Client: What is the target, and where is its site?

Consultant: It is a PIN domain-containing protein from Methanosarcinales, possibly just one domain of it. The site is a largely helical face with a neighbouring strand. The structures and binding changes we discuss are computed by a model that assesses each variant's interface, not measured.

Client: The target sequence is: MNIYIDSSAYVKEYHDETGSDQVQLIFENAKKGFDVILISLWTISETINAIDKHFMRREFNEEEYNTVLGAIFSDLLDMVESNNLKIVDIDTNLVKMSWEYISSEHLSAADSLHLVTAIRSNADIFYAADKRLIRAAISKNVKAIDVEEV

The starting 92-residue minibinder, our first baseline, is: MAFGEFNYDPDEQRRTFAELLFFLLKRLAKSDPEAAAVYQRALALSGDGDFDDDDFLDPALRRLLAEFFRERYPGSGQARIDRRVRLFPPVR

Predicted starting complex, target first:
């Protein structure tokens, strides 16, 4: 299956919090070759920003910041090279497609970008940790699962 | 093209990853002598020190970057619980 993972769920592979066990299973199945994970190129930016916020809150020093980024993206490299994960590029038409979802579903720009990326990619399942985003996906006939409610 | 396959360009994927790893390498080179040496080797592959989109498709550059990060951060295939604990250390 092609499984789209929103950034709210993606980071749970690397941070032990509510829903991380479900995300772990998703990554295990992909690494076994049962599924292909899809993420947005924007997920890379959101991940760097999340780690930078930990640094700005003094939860990491600069060495820890670099180590966490290096570890996350080395794991991502391994999965991409094994064809277990694909990064979906952002183009102008995708961004324009997202505008309607902001106004009709009252999603953030990032959330709407993730949803339209999953739709245009014909993802079989959409995983997130955001109830509004999950409801918007279901309203558009996308199979969607909140990783915090399994 | 069918809607079952998103527009996937393997060269764009390879370029994006090389750029990401180069970004991280450049950041590490500021304080890590091993990373600094690898960074200088990466610059030498560009020929004139200015990287363009096609430089990040060079197999030699991509291999240099991938080998450094895999050797430095061998995170794949390990127990994910242990990796998750290790990646988010306590605040100091």
């Amino acid at each position: 299956m092609n499984i789209y993972i929103d950034s709210s769920a993606y980071v749970k592979e690397y941070h032990d919090e509510t829903g991380s066990d479900q995300v772990q299973l998703i990554f295990e199945n992909a690494k076994k070759g049962f599924d292909v994970i899809l993420i947005s190129l924007w997920t890379i930016s959101e991940t760097i920003n999340a780690i930078d916020k930990h640094f700005m809150r003094r939860e990491f020093n600069e060495e820890e910041y670099n180590t966490v980024l290096g570890a996350i993206f080395s794991d991502l490299l391994d999965m991409v090279e094994s064809n277990n994960l694909k990064i979906v590029d952002i183009d102008t038409n995708l961004v324009k497609m997202s505008w309607e979802y902001i106004s009709s579903e009252h999603l953030s720009a990032a959330d709407s970008l993730h949803l339209v990326t999953a739709i245009r990619s014909n993802a079989d399942i959409f995983y997130a940790a955001d109830k509004r985003l999950i409801r918007a996906a279901i309203s558009k006939n996308v199979k969607a699962i909140d990783v915090e409610e399994v | 093209m069918a809607f079952g396959e998103f527009n996937y360009d393997p060269d764009e994927q390879r370029r994006t990853f090389a750029e990401l790893l180069f970004f991280l390498l450049k950041r590490l080179a500021k304080s890590d002598p091993e990373a600094a040496a690898v960074y200088q080797r990466a610059l030498a592959l560009s020929g004139d020190g200015d990287f363009d989109d096609d430089d990040f498709l060079d197999p030699a550059l991509r291999r240099l970057l991938a080998e450094f990060f895999r050797e430095r951060y061998p995170g794949s295939g390990q127990a994910r619980i242990d990796r998750r604990v290790r990646l988010f250390p306590p605040v100091r």

Is there any binding penalty from the binder substitutions p.Gly4His and p.Pro89Leu?

Consultant: None is predicted, and no bonus either. Binder loop position 4 makes no lasting contact as glycine or histidine. In the tail, Pro89 grazes target Glu64, whereas leucine rests against target Phe60 and Val68 in a shifted pose. The baseline stays.

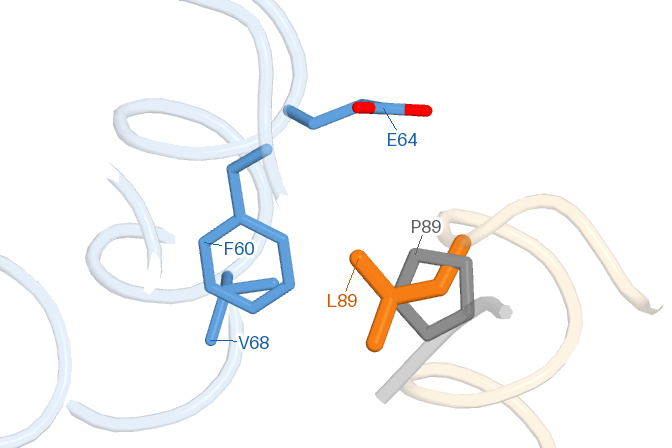
Binder p.Pro89Leu near target Phe60, Glu64 and Val68, with the old side chain gray, the new one orange and target residues blue. These views use one predicted model apiece and draw its polar contacts as dashes; the text follows the consensus of the predictions, so the two can differ.

Client: True or false: the p.Phe6Ile, p.Leu20Asp variant binds less tightly than the baseline.

Consultant: True, by prediction, and the model cannot place it reliably. Binder Phe6, in a loop, has no stable contact to lose, but Leu20, in the first helix, lies against target Ile44 and Phe73. Burying a charge on that oily surface is the likelier problem. Both are dropped.

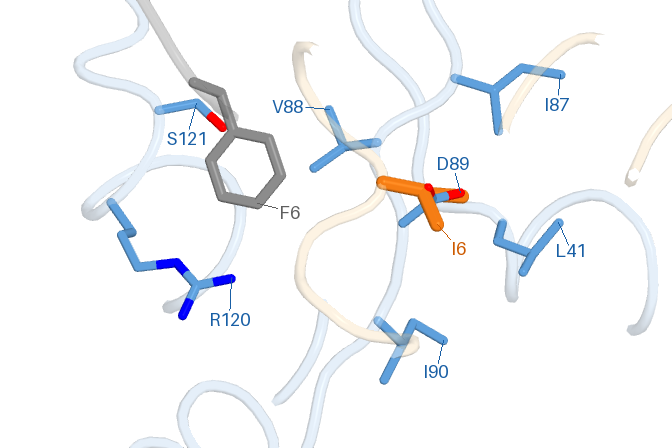
Binder p.Phe6Ile, overlaid on the baseline pose, near target Leu41, Ile87 and Arg120.

Client: Are p.Phe6Tyr and p.Tyr73Leu gain-of-affinity substitutions?

Consultant: No, predicted affinity is about unchanged. Binder Tyr6 only brushes target Arg120. Binder loop residue Tyr73 covers target Thr67, Gly70 and Ala71, with a backbone hydrogen bond to Ser74; leucine just touches Gly70 and Ser74. The pose moves, trading contacts elsewhere, and neither is kept.

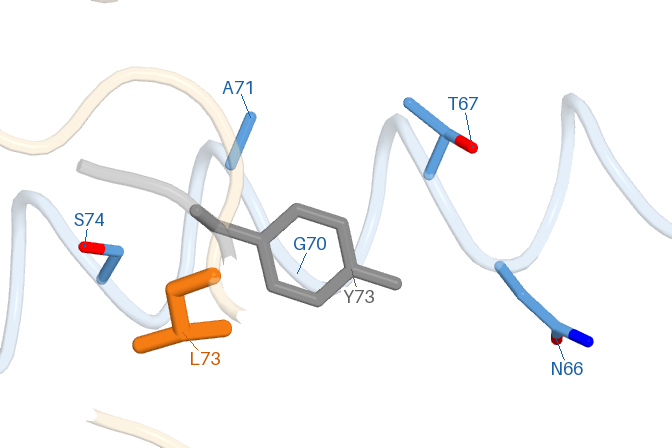
Binder p.Tyr73Leu beside target Thr67, Gly70, Ala71 and Ser74.

Client: Could you help me understand how p.Phe6Leu and p.Leu87Met affect recognition?

Consultant: Predicted recognition looks essentially the same. Binder Leu6 skims target Arg120 and Ser121, while Met87 gives up leucine's contacts with target Tyr14 and Ala71. Other tail residues find new partners as the binder shifts, perhaps compensating. The baseline stands.

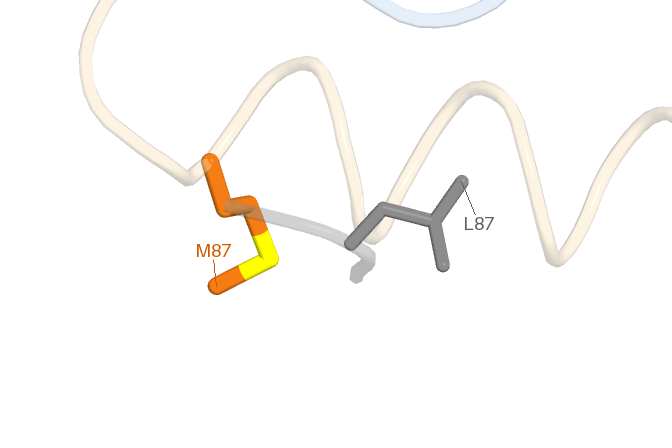
Binder p.Leu87Met, with the old binder overlaid on the new pose and no target residue near enough to draw.

Client: Any penalty from p.Gln13Asn with p.Arg84Gly?

Consultant: Neither penalty nor bonus is expected. In the binder's first helix, the shorter Asn13 preserves glutamine's hydrogen bond to the target's Ile87 backbone but no longer reaches Val80. In the tail, Gly84 forfeits arginine's hydrogen bonds to target Ser20 and Gln24, which seem dispensable. Neither carries forward.

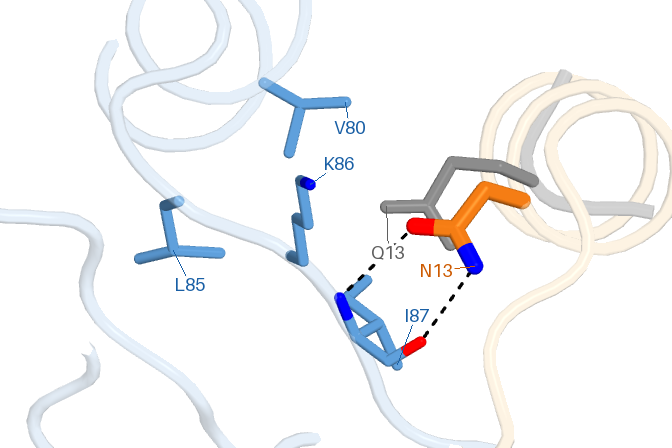
Binder p.Gln13Asn near target Val80, Lys86 and Ile87.

Client: True or false: p.Phe6Ile with p.Leu87Val weakens binding.

Consultant: False; tighter binding is predicted, and this becomes the baseline. Binder Ile6 now meets target Leu38. The compact Val87 retains target Tyr14 and exchanges Ala71 for His15 and Val68. In the shifted pose, binder Asn7 also hydrogen-bonds to the target's Asp89 backbone. Either substitution could be responsible, but tolerance of Ile6 here points to Asp20 as the earlier trouble.

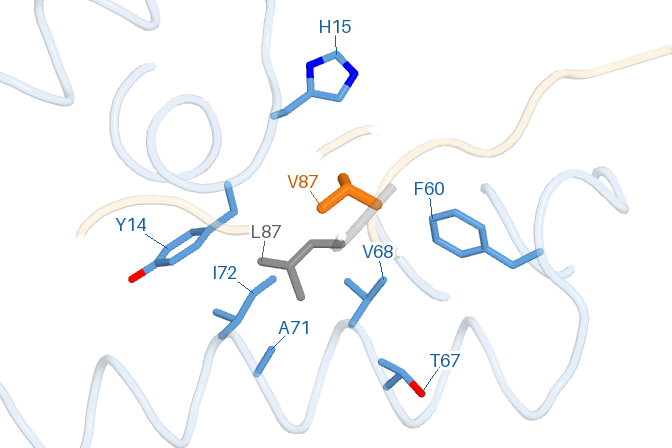
Binder p.Leu87Val among target Tyr14, His15, Val68 and Ala71.

Client: Do p.Ile6Asn and p.Val85Gly bring a gain of affinity?

Consultant: No, computed affinity holds about level. The polar Asn6 leaves target Leu38, so that contact appears optional. Binder tail position 85 goes from no settled contact to skirting target His54, Glu59 and Phe60. We keep the baseline.

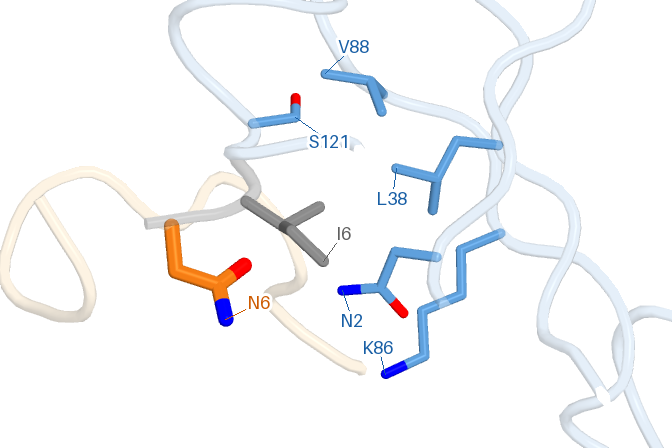
Binder p.Ile6Asn near target Leu38, Lys86 and Val88.

Client: I wonder what p.Phe3Glu and p.Phe17Ile do to recognition.

Consultant: Predicted recognition improves, and both enter the baseline. Binder loop residue Phe3 leans on target Arg120, which glutamate hardly reaches. In the first helix, Ile17 keeps phenylalanine's contacts with target Leu76 and Leu77 and adds Val80, while binder Leu21 and Phe23 close onto target Phe73. The smaller, branched side chain may seat the helix better, though its effect isn't isolated.

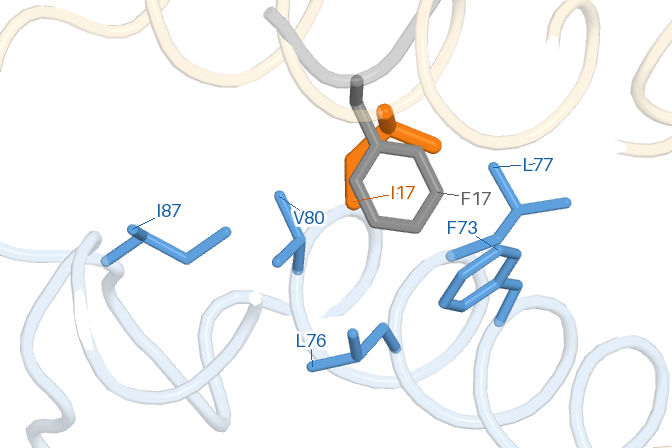
Binder p.Phe17Ile facing target Phe73, Leu76, Leu77 and Val80.

Client: Is there a binding cost to p.Ala66Leu and p.Ser76Tyr?

Consultant: Yes, a predicted penalty, so both are discarded. Leu66, in the binder's fourth helix, presses on target Leu77, which alanine only grazes. Loop residue Tyr76 lies against target Ala71 and Asp75, where serine makes only light contact. However, binder Arg70 loses target Leu77 and binder Phe23 loses target Phe73. The added bulk may displace more useful contacts.

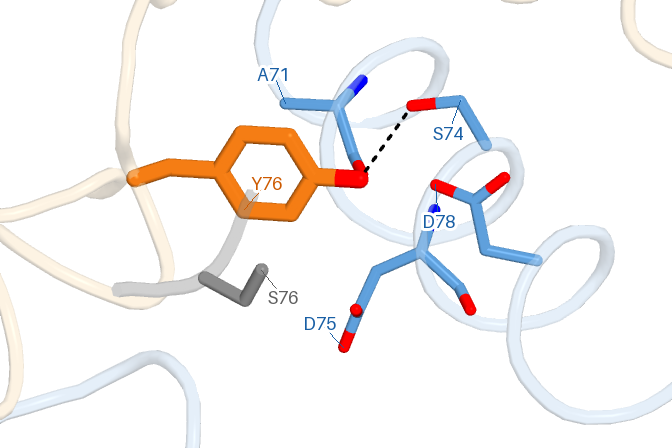
Binder p.Ser76Tyr near target Ala71, Asp75 and Asp78, with the old binder overlaid on the new pose.

Client: True or false: the p.Tyr73Lys, p.Gly75Ala variant binds less tightly.

Consultant: False; modelled binding is roughly equal. Binder Lys73 abandons tyrosine's contacts with target Thr67, Gly70 and Ser74, and Ala75 loses glycine's faint touch on target Asp78. A new salt bridge from binder Arg14 to target Glu81 may offset this. The baseline remains.

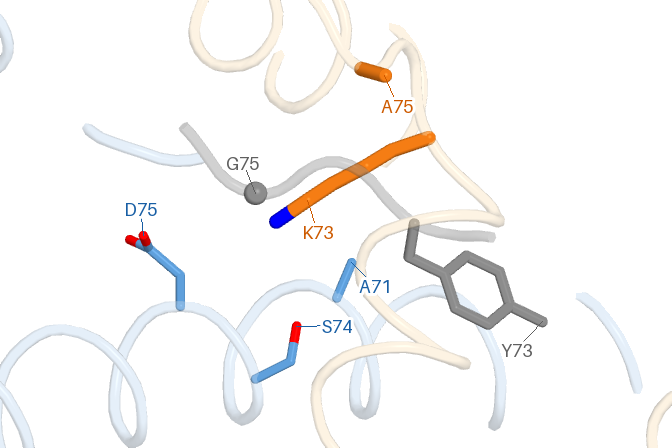
Binder p.Tyr73Lys and p.Gly75Ala near target Ala71, Ser74 and Asp75, with the old binder overlaid on the new pose.

Client: Does affinity rise with p.Glu3Arg and p.Tyr73Arg?

Consultant: No, predicted affinity is much the same. Binder Arg3 loses glutamate's marginal contact with target Ile119 and Arg120. Binder Arg73 leaves target Thr67 and Gly70, hydrogen-bonds to Ser74 and forms a salt bridge with Asp78. The charges match, but the pose shifts and binder Phe23 parts from target Phe73. Neither is adopted.

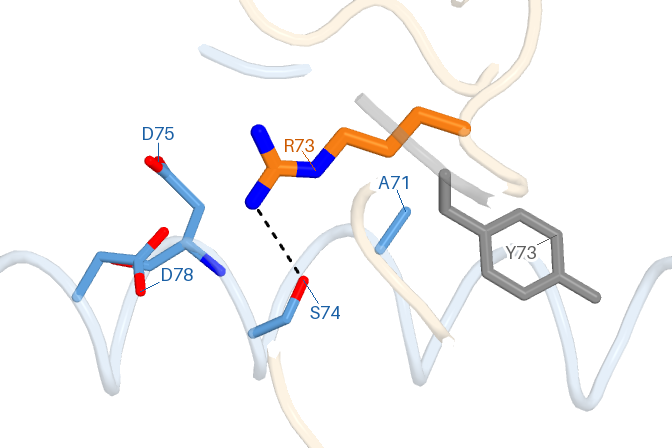
Binder p.Tyr73Arg near target Ser74, Asp75 and Asp78, with the old binder overlaid on the new pose.

Client: How is recognition affected by p.Ala66Val and p.Phe88Asn?

Consultant: It looks essentially the same in the model, so the baseline stays. Binder Val66 meets target Leu77 more fully than alanine does. In the tail, Phe88 nestles among target Tyr14, His15, Ile51, His54, Phe60 and Val68, and asparagine loses it all. The contacts don't explain why that costs so little.

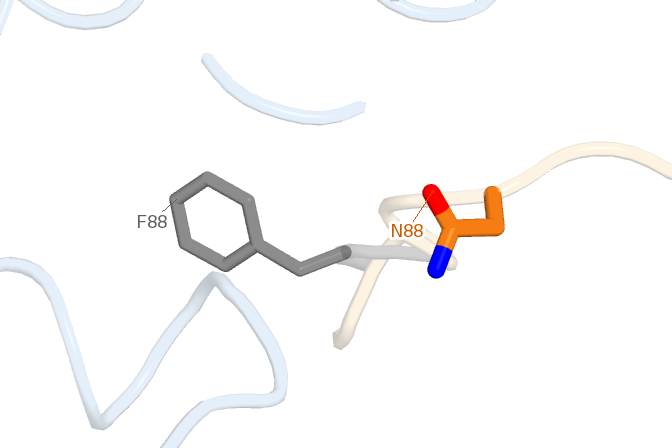
Binder p.Phe88Asn, with the old binder overlaid on the new pose and no target residue within drawing range.

Client: Any penalty from p.Leu21Tyr and p.Arg84Gly?

Consultant: Yes, weaker binding is predicted, and both are set aside. Binder Leu21 touches target Phe73; the larger tyrosine turns to Leu77 instead, and binder Phe23 and Arg70 lose their respective contacts with those target residues. Gly84 loses only a glancing contact with target Asp16 and was tolerated earlier, so crowding by Tyr21 seems likelier.

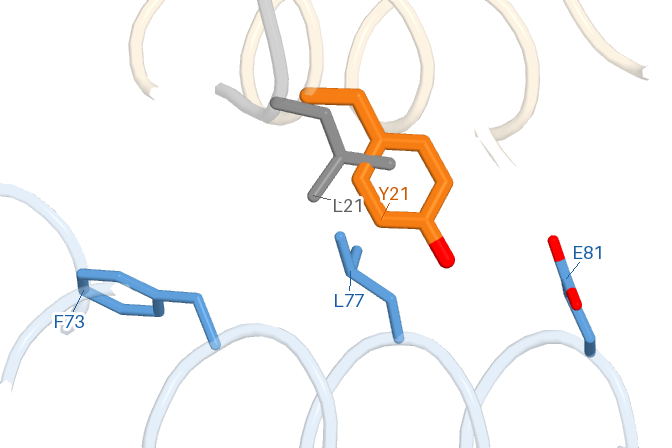
Binder p.Leu21Tyr beside target Phe73, Leu77 and Glu81.

Client: True or false: p.Gly75Lys with p.Phe88Thr loosens binding.

Consultant: False; predicted binding is about equal. Unlike glycine, binder Lys75 forms a salt bridge with target Asp75, though it also nears the like-charged target Lys31. Binder Thr88 leaves phenylalanine's niche, just brushing target Ala50 and His54. That niche again seems optional, and the baseline holds.

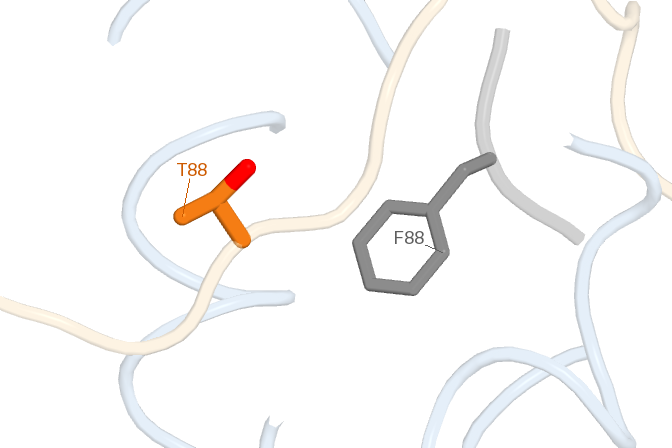
Binder p.Phe88Thr, with the old binder overlaid on the new pose and no target residue close enough to show.

Client: Are p.Ile17Phe and p.Arg70Glu a gain-of-affinity pair?

Consultant: No, they greatly reduce predicted affinity and are dropped. In the binder's fourth helix, Arg70 lies along target Leu77 and forms salt bridges with Asp78 and Glu81; glutamate loses these and puts negative charge beside Asp78. Binder Phe17 keeps isoleucine's partners and adds target Ile87, but binder Leu21 and Phe23 lose target Phe73. Repulsion and a poorer helix fit may both contribute.

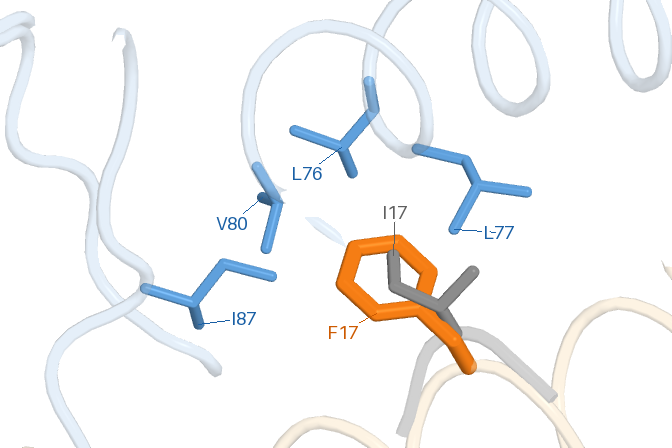
Binder p.Ile17Phe against target Leu76, Leu77, Val80 and Ile87.

Client: Could you explain the effect of p.Ile17Leu and p.Leu24Ala on recognition?

Consultant: Predicted recognition suffers, so we retain the baseline. Binder Leu17 touches the same target residues as isoleucine. Further along that helix, Leu24 spans target Asn66, Leu69 and Phe73, whereas alanine scarcely reaches Phe73. That lost hydrophobic coverage is the more plausible cause.

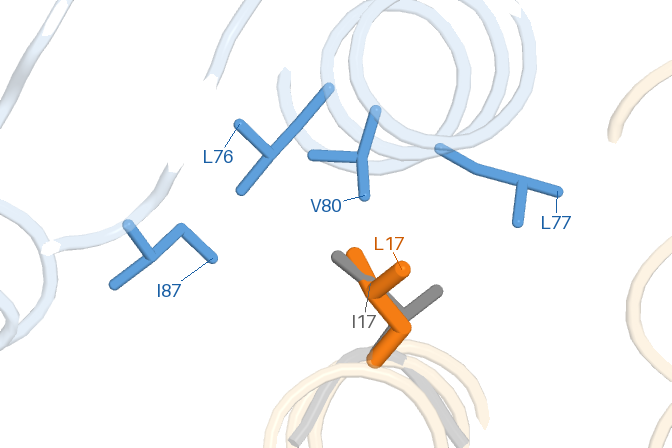
Binder p.Ile17Leu against target Leu76, Leu77 and Val80.

Client: Do p.Ile6Asn and p.Arg62Tyr carry a penalty?

Consultant: No, a predicted bonus, making this the new baseline. Binder Asn6 trades target Leu38 for a light touch on Lys86. In the fourth helix, Arg62 has no consistent contact, but tyrosine lays its ring against target Leu77 and Glu81 and hydrogen-bonds to Glu81. The pose shifts, and binder Thr16 gains target Ile87 while binder Asn7 loses hydrogen bonds. Since Asn6 brought no gain in its earlier pairing, Tyr62 probably drives this.

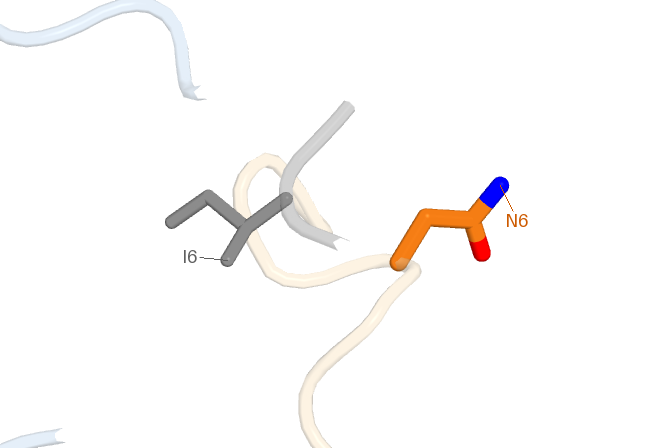
Binder p.Ile6Asn, with the old binder overlaid on the new pose and no target residue near enough to appear.

Client: True or false: the p.Leu24Tyr, p.Phe69Tyr variant binds less tightly.

Consultant: False; computed binding is roughly equal. Binder Tyr24 keeps target Leu69 and Phe73, swapping Asn66 for Ile48. In the fourth helix, Phe69 only grazes target Ser74, while tyrosine gains a backbone hydrogen bond there and meets target Gly70 and Phe73. Binder Thr16 and Ile17 shed contacts as the pose moves, perhaps cancelling the gains. Neither is kept.

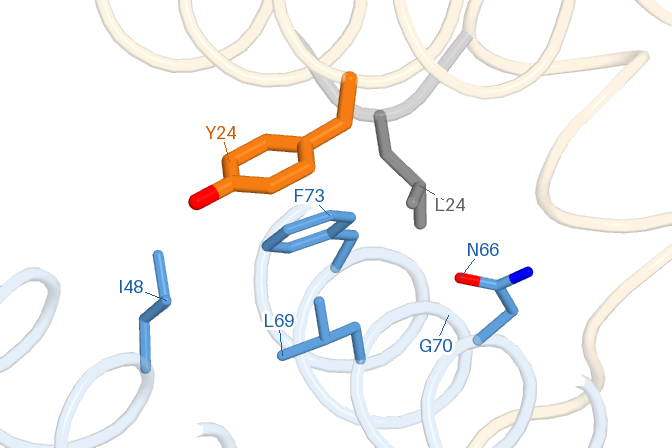
Binder p.Leu24Tyr among target Ile48, Asn66, Leu69 and Phe73.

Client: Which design is best overall?

Consultant: The current baseline, carrying p.Phe3Glu, p.Phe6Asn, p.Phe17Ile, p.Arg62Tyr and p.Leu87Val. It is predicted to bind far better than the start, with a confidently modelled interface.

Its sequence is: MAEGENNYDPDEQRRTIAELLFFLLKRLAKSDPEAAAVYQRALALSGDGDFDDDDFLDPALYRLLAEFFRERYPGSGQARIDRRVRVFPPVR

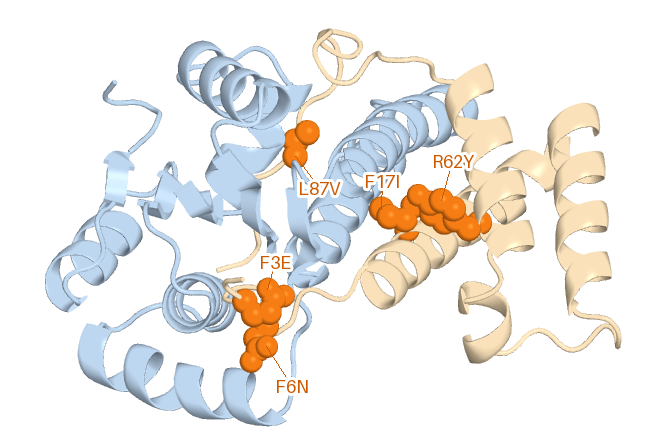
The whole final complex, with the target pale blue, the binder pale orange and side chains that differ from the start as orange spheres.

Client: So what does this target want from a binder?

Consultant: The predictions favor a hydrophobic helix face covering target Leu69, Phe73, Leu76, Leu77 and Val80. On the binder, that means isoleucine at 17, leucines at 20 and 21, phenylalanine at 23, and leucine or a comparably substantial side chain at 24.

Around that core, they favor binder Arg70 pairing with target Asp78 and Glu81, and Tyr62 offering a ring to target Leu77 and a hydrogen bond to Glu81. At the edges, binder residue 13 supplies an amide to the target's Ile87 backbone, and binder Arg27 engages target Glu62 and Asn66. Binder positions 6, 73 and 88 appear forgiving.

Judging from paired substitutions, the predictions argue against acidic residues at binder 20 or 70, tyrosine at 21, alanine at 24, and enlarging 66 and 76 together.